Changes to a minibinder against a plasmid maintenance system killer protein

The target is a bacterial plasmid maintenance system killer protein.

Target sequence: MILSFKDKETESFYHSGKSKVFPQEIQKRALLKLDALSYATNTKDLKAPPSNHLEKLSGNLQGFYNILINAKYRIIFKFDTNAYEVSILDYH

Starting binder sequence: MRIIRRLFLLAFEDDEKYKGIYDEKYYRDVARKAKSPKIKIYFSAFAIFYKLKKNNPELLEFFLQ

Backbone model:
């Protein structure tokens, strides 16, 4: 279950299935990865597929994890039984 | 049907990066160890993708259209 989003655009995207902000080519893949995040009960559930590259972040994102959508976009989130403060980020 | 096709496409994209390293057994083990029923279904679809890729690739191509 996703308990909260860090930003309005990610929240609107997940609930509607569409975004004018995120590139159309990532949207279906991003929704499937958000579904996995919503279904997860432990961060181990997100180690697969290996292309997720599940990692714990540091610095100003201390306490967040990330999983990759592609080379340019990632999902960041906190996790405690459920995911919270979920956001899609462009890393360039 | 449509969700299965989308999961197969996601599995296909992951397989392109890891070509032959992961297989049906890997994803059946992932699904078996998960406690979430929805995670079990999610990765069982990946396991089925790899089973079809090995045993019936023409049927897999039909689902990926």
């Amino acid at each position: 279950m996703i308990l909260s989003f860090k930003d309005k655009e990610t929240e609107s995207f997940y609930h509607s299935g569409k975004s004018k902000v995120f590139p159309q080519e990532i949207q279906k893949r991003a929704l499937l990865k958000l579904d996995a995040l919503s279904y997860a009960t432990n961060t181990k559930d997100l180690k697969a597929p290996p292309s997720n590259h599940l990692e714990k972040l540091s610095g100003n994102l201390q306490g967040f994890y990330n999983i990759l959508i592609n080379a340019k976009y990632r999902i960041i989130f906190k996790f405690d039984t459920n995911a919270y403060e979920v956001s899609i980020l462009d890393y360039h | 049907m449509r969700i299965i096709r989308r999961l197969f496409l996601l599995a296909f994209e992951d397989d392109e990066k890891y070509k032959g390293i992961y297989d049906e057994k890997y994803y059946r083990d992932v699904a078996r160890k998960a406690k979430s029923p929805k995670i079990k279904i999610y990765f069982s679809a990946f396991a089925i993708f790899y089973k079809l890729k090995k045993n019936n690739p023409e049927l897999l191509e039909f689902f990926l259209q």

All structures and effects on binding are computed rather than measured, and reflect how a structure prediction model judges the interface.

Mutant 1. The starting binder, the first parent, takes three changes: Leu7 to Val and Leu10 to Met in helix 1, and Ile39 to Met in helix 3. On the target, Leu7 grazes Leu32, Leu10 meets Arg29 and Leu32, and Ile39 covers Ala36, Tyr39, Ala40 and Asp45. Together the changes are expected to help, and this mutant becomes the parent. Val7 settles against target Leu32, Met10 also reaches target Lys33, and Met39 keeps the same partners. Binder Arg6 and Asp14 gain salt bridges to target Asp35 and Arg29, respectively, although some contacts with the target's Ala48–Ser51 stretch lapse. Flexible methionines may let the helices seat better, but no change can be credited alone.

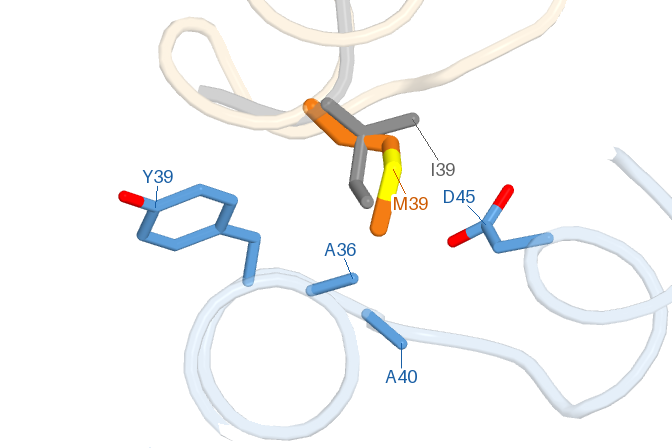
Ile39 to Met beside target Ala36, Tyr39, Ala40 and Asp45, with the old side chain gray, the new one orange and the target blue. Each close-up shows one of several predicted models, with close polar atoms joined by dashes; the text follows the consensus of the predictions, so the two can differ.

Mutant 2. The changes are Met10 to Phe, Tyr27 to Phe in helix 2, and Phe43 to Tyr in helix 3. Met10 lies against target Arg29, Leu32 and Lys33, Tyr27 against target Pro49, and Phe43 against target Ala48. This set is expected to hurt badly. No reliable complex emerges, so crowding at position 10 or a buried hydroxyl at 43 is only a possible cause.

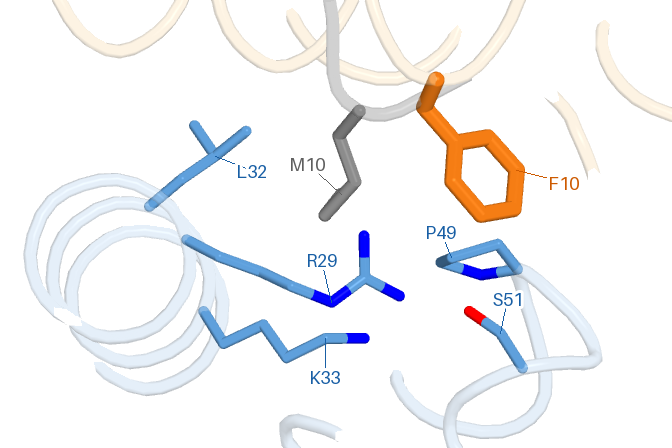
Met10 to Phe, laid onto the parent's pose, near target Arg29, Leu32 and Lys33.

Mutant 3. Tyr27 to Ser accompanies Lys35 to Arg in a loop and Phe46 to His in helix 3. Both original rings rest on target Pro49, while Lys35 brushes target Thr41. Binding is expected to be greatly hurt. The binder's placement becomes uncertain, perhaps because proline favors broad aromatic faces over smaller, polar partners.

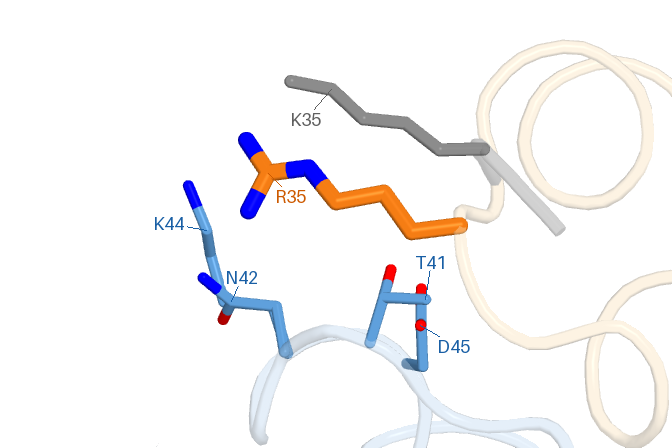
Lys35 to Arg, laid onto the parent's pose, near target Thr41 and Asp45.

Mutant 4. One binder loop receives Ala34 to Thr and Ser36 to Phe. Ala34 just reaches target Asp45, and Ser36 hydrogen-bonds to the backbone of target Tyr39. The pair is expected to hurt severely. Phe36 leans on that tyrosine but cannot supply the hydrogen bond, and binder Met39 and Tyr42 lose contact with target Ala40 and Tyr39, respectively. The added bulk may displace neighboring side chains.

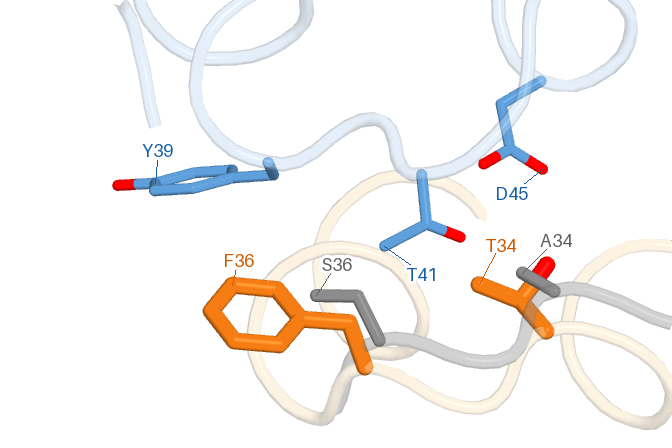
Ser36 to Phe and Ala34 to Thr with target Tyr39, Thr41 and Asp45.

Mutant 5. Tyr18 to His in helix 1 joins Lys38 to Tyr and Tyr42 to Val in helix 3. On the target, Tyr18 touches Ser51 and hydrogen-bonds to His53, Lys38 meets Tyr39, and Tyr42 spans Leu32, Ala36, Tyr39 and Pro49. These changes are expected to hurt considerably. The new contacts are unresolved, but valine is probably too short to cover that span.

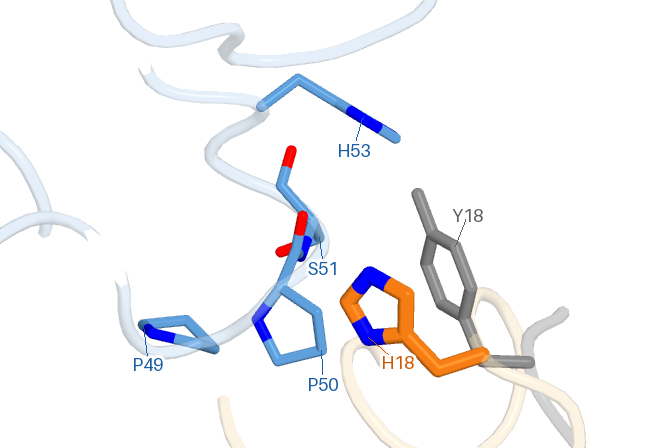
Tyr18 to His, laid onto the parent's pose, near target Ser51 and His53.

Mutant 6. Helix 1 takes Met10 to Leu, Phe12 to Leu and Asp14 to Glu. Met10 touches target Arg29, Leu32 and Lys33, Phe12 has no lasting target partner, and Asp14 bonds with target Arg29 and Ser51. The set is expected neither to help nor to hurt, and the parent stays. Leu10 retains only target Leu32. Glu14 gives up the salt bridge but gains target Pro49 and the Ser51 backbone, which may offset losses here and elsewhere.

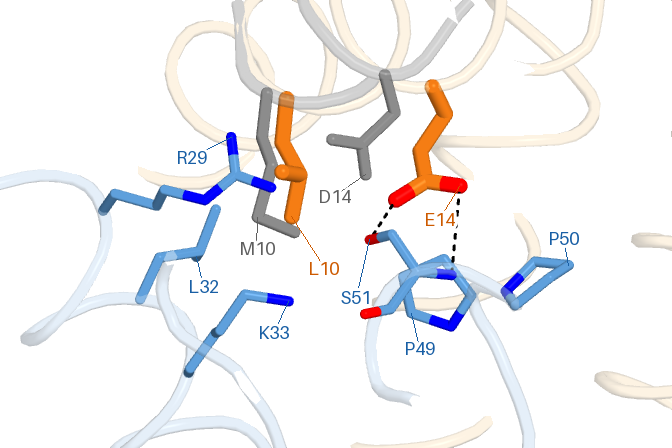
Asp14 to Glu and Met10 to Leu with target Arg29, Leu32, Pro49 and Ser51.

Mutant 7. Glu13 to Gln in helix 1 is paired with Tyr42 to Arg. Glu13 forms a salt bridge with target Arg29, and Tyr42 stretches from target Leu32 to Pro49. The combination is expected to hurt sharply. No dependable pose is found, plausibly because it both removes a charge pair and puts a charge on a mostly nonpolar patch.

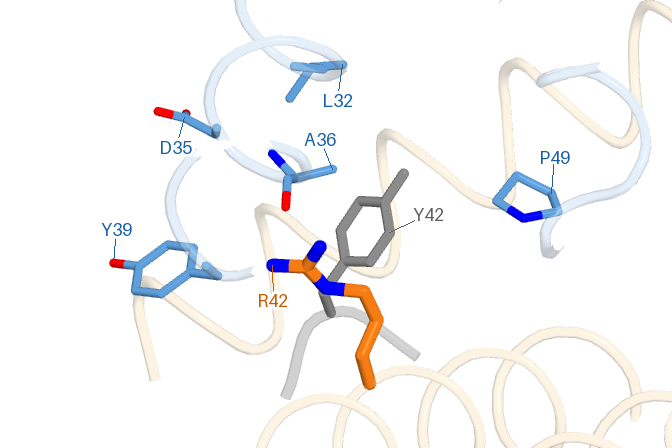
Tyr42 to Arg with target Leu32, Asp35, Ala36, Tyr39 and Pro49.

Mutant 8. Here the changes are Glu13 to Ala, Lys38 to Met and Tyr42 to Leu. The old residues contact target Arg29, Tyr39 and the patch around Ala36, respectively. They are expected to hurt a great deal when made together, and the binding geometry is unclear. Leucine preserves nonpolar character, so the missing ring or salt bridge may be responsible.

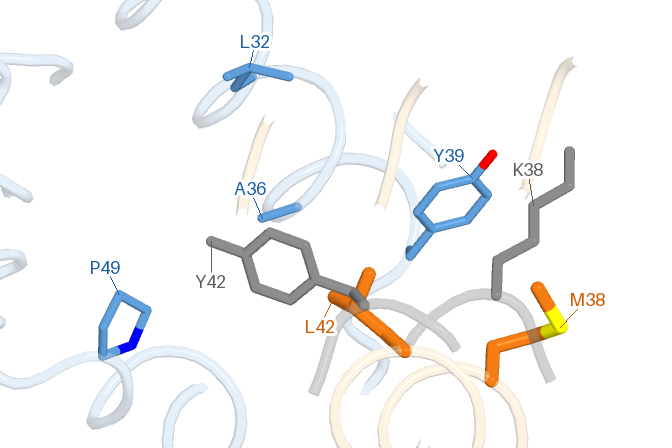
Tyr42 to Leu and Lys38 to Met with target Leu32, Ala36, Tyr39 and Pro49.

Mutant 9. Asp14 to Ser comes with Tyr18 to His. Both original residues touch target Ser51, with Asp14 also bonding to target Arg29 and Tyr18 to target His53. These changes are expected to hurt heavily. No convincing complex is predicted, and the shorter side chains may simply fail to reach their polar partners.

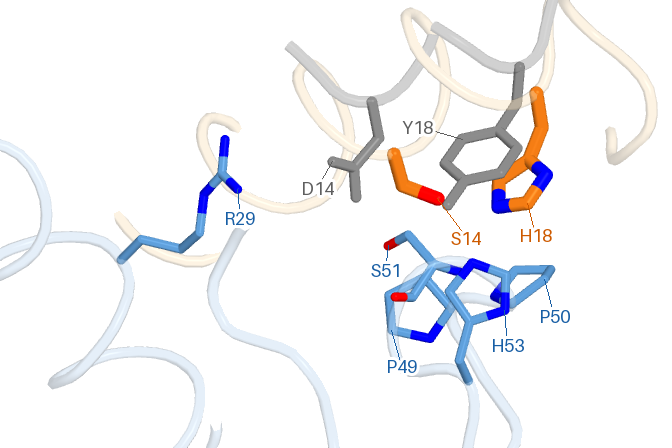
Tyr18 to His and Asp14 to Ser with target Arg29, Ser51 and His53.

Mutant 10. Helix 3 receives Lys38 to Leu and Met39 to Lys. Both old residues touch target Tyr39, and Met39 also covers target Ala36, Ala40 and Asp45. The pair is expected to hurt badly, leaving the pose in doubt. Despite the nearby aspartate, burying lysine's charge against alanines is probably costly.

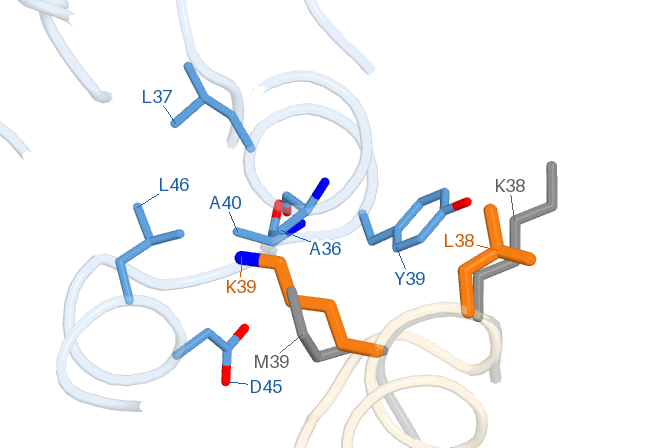
Met39 to Lys and Lys38 to Leu, laid onto the parent's pose, near target Ala36, Tyr39, Ala40 and Asp45.

Mutant 11. This mutant carries Met10 to Val and Phe43 to Val. Met10 lies along target Arg29, Leu32 and Lys33, and Phe43 against target Ala48. Binding is expected to be severely hurt. Val10 misses target Lys33, Val43 makes no sustained target contact, and binder Arg6 loses its salt bridge. Valine appears too short at one or both sites.

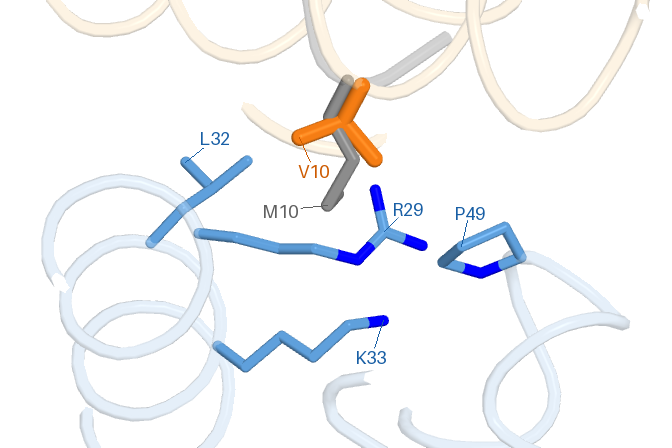
Met10 to Val with target Arg29, Leu32, Lys33 and Pro49.

Mutant 12. Each helix takes a change: Ile3 to Trp, Val30 to Leu and Phe43 to His. Ile3 meets target Tyr39, Val30 has no consistent target partner, and Phe43 meets target Ala48. The trio is expected to hurt greatly. Trp3 turns to target Leu32, Leu30 and His43 only skim the target, and binder Arg6 and Asp14 lose their salt bridges. Tryptophan may displace Arg6, while histidine may be too polar for its site.

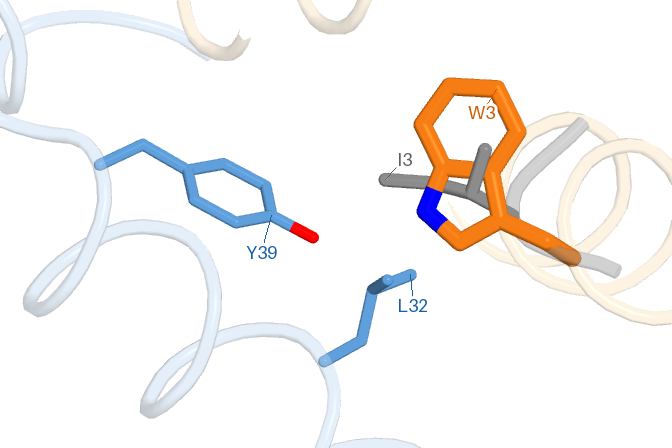
Ile3 to Trp with target Leu32 and Tyr39.

Mutant 13. Asp14 to Gln is combined with Tyr27 to Phe. Asp14 bonds with target Arg29 and Ser51, and Tyr27 rests on target Pro49. Together these changes are expected to hurt considerably. With no trustworthy pose, the effects of the lost charge and the lost hydroxyl cannot be separated.

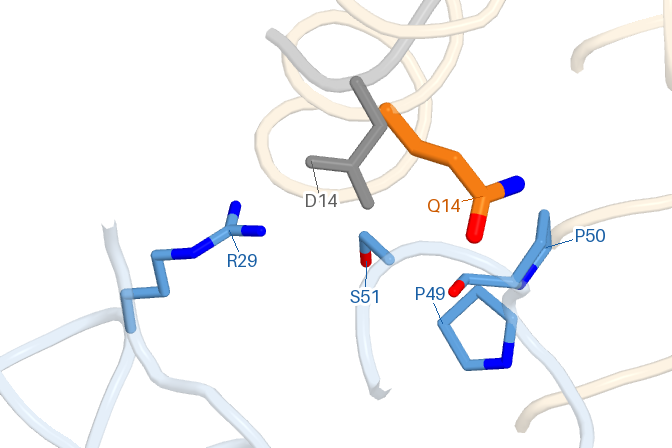
Asp14 to Gln, laid onto the parent's pose, near target Arg29 and Ser51.

Mutant 14. Val7 to Ala, Glu13 to Tyr and Tyr27 to Phe alter partners of target Leu32, Arg29 and Pro49, respectively. The set is expected to hurt sharply, and the new contacts are uncertain. Every mutant with Phe27 fares poorly, suggesting a role for the tyrosine hydroxyl, though losing Glu13's charge could also explain this result.

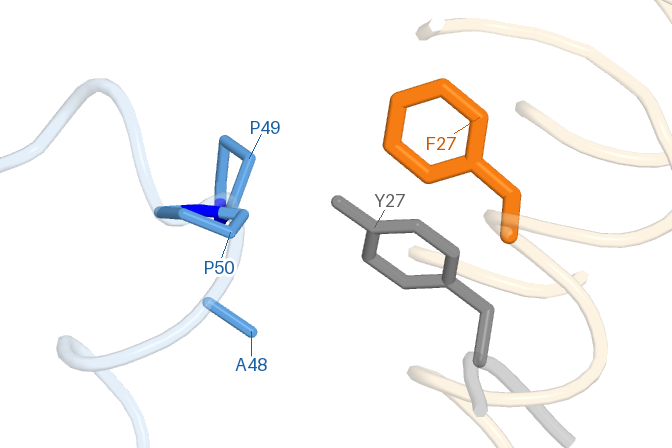
Tyr27 to Phe with target Ala48, Pro49 and Pro50.

Mutant 15. The changes are Asp14 to Val, Tyr27 to Ile and Lys38 to Trp. On the target, Asp14 engages Arg29 and Ser51, Tyr27 touches Pro49, and Lys38 touches Tyr39. Binding is expected to be badly hurt. The binder cannot be placed reliably, perhaps because valine's side chain makes no polar bonds and isoleucine offers the proline no ring.

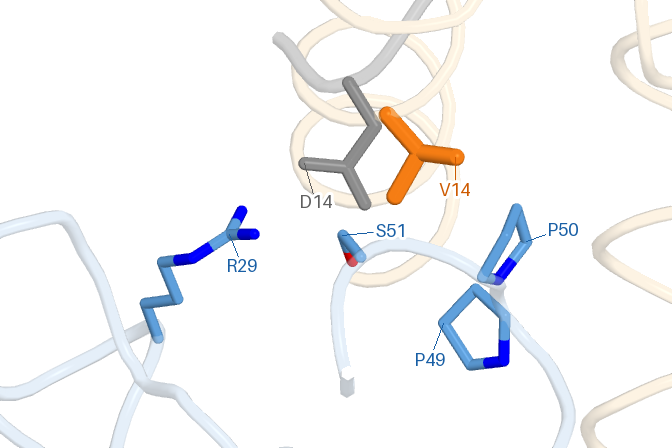
Asp14 to Val, laid onto the parent's pose, near target Arg29 and Ser51.

Mutant 16. Tyr22 to Glu, in a loop, accompanies Tyr42 to Asn. Tyr22 covers target Pro50, and Tyr42 covers target Leu32, Ala36, Tyr39 and Pro49. The pair is expected to hurt heavily. No clear arrangement emerges, but smaller polar groups are likely poor matches for these surfaces.

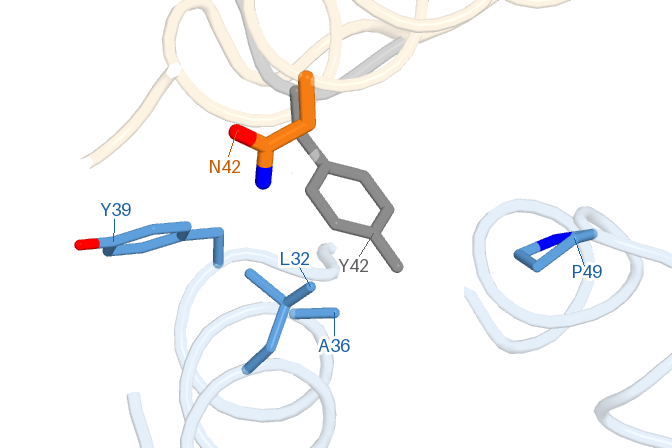
Tyr42 to Asn with target Leu32, Ala36, Tyr39 and Pro49.

Mutant 17. Helix 3 takes Lys38 to Gly and Phe43 to Leu. Lys38 lies against target Tyr39, and Phe43 against target Ala48. These changes are expected to help, and both are kept. Leu43 holds the Ala48 contact, Gly38 only grazes target Tyr39, and binder Tyr18 keeps its hydrogen bond to target His53 but loses the packing. The contacts do not explain the gain, although reduced bulk might ease the fit.

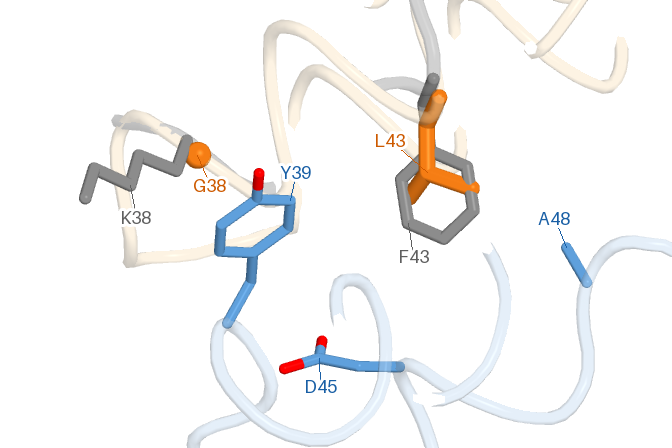
Phe43 to Leu and Lys38 to Gly with target Tyr39, Asp45 and Ala48.

Mutant 17 is the best design and is predicted to bind far better than the start. It carries Leu7 to Val, Leu10 to Met, Lys38 to Gly, Ile39 to Met and Phe43 to Leu.

Final binder sequence: MRIIRRVFLMAFEDDEKYKGIYDEKYYRDVARKAKSPGMKIYLSAFAIFYKLKKNNPELLEFFLQ

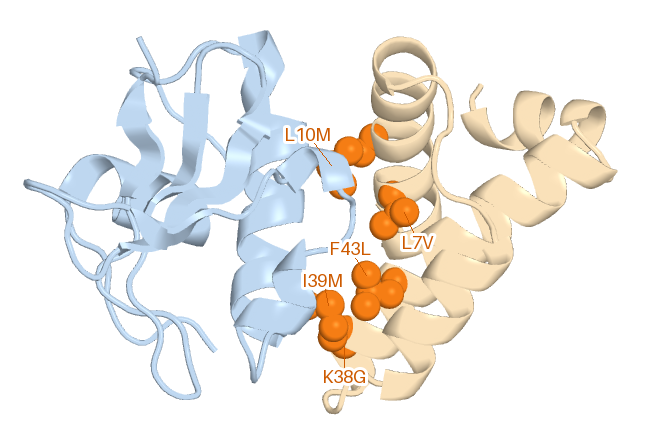
The final complex, with the target pale blue, the binder pale orange and side chains that differ from the start as orange spheres.

The predictions favor nonpolar coverage of the target surface from Leu32 to Ala40, supplied by binder Val7, Met10, Met39 and Tyr42. Around target Ala48, Pro49 and Pro50, they favor aromatic rings at binder positions 22, 26, 27 and 46, with leucine or phenylalanine at 43. The preferred polar contacts join binder Arg6 to target Asp35, acidic residues at binder positions 13 and 14 to target Arg29 or Ser51, binder Tyr18 to target His53, and binder Ser36 to the backbone of target Tyr39. Binder position 38 appears to need no side chain.

Because every mutant combines changes, advice on single positions remains an inference. In the binder, the predictions disfavor removing the negative charge at 13 or 14, replacing the interface tyrosines, adding bulk at 36, placing a charge at 39, and using valine or a polar ring at 43.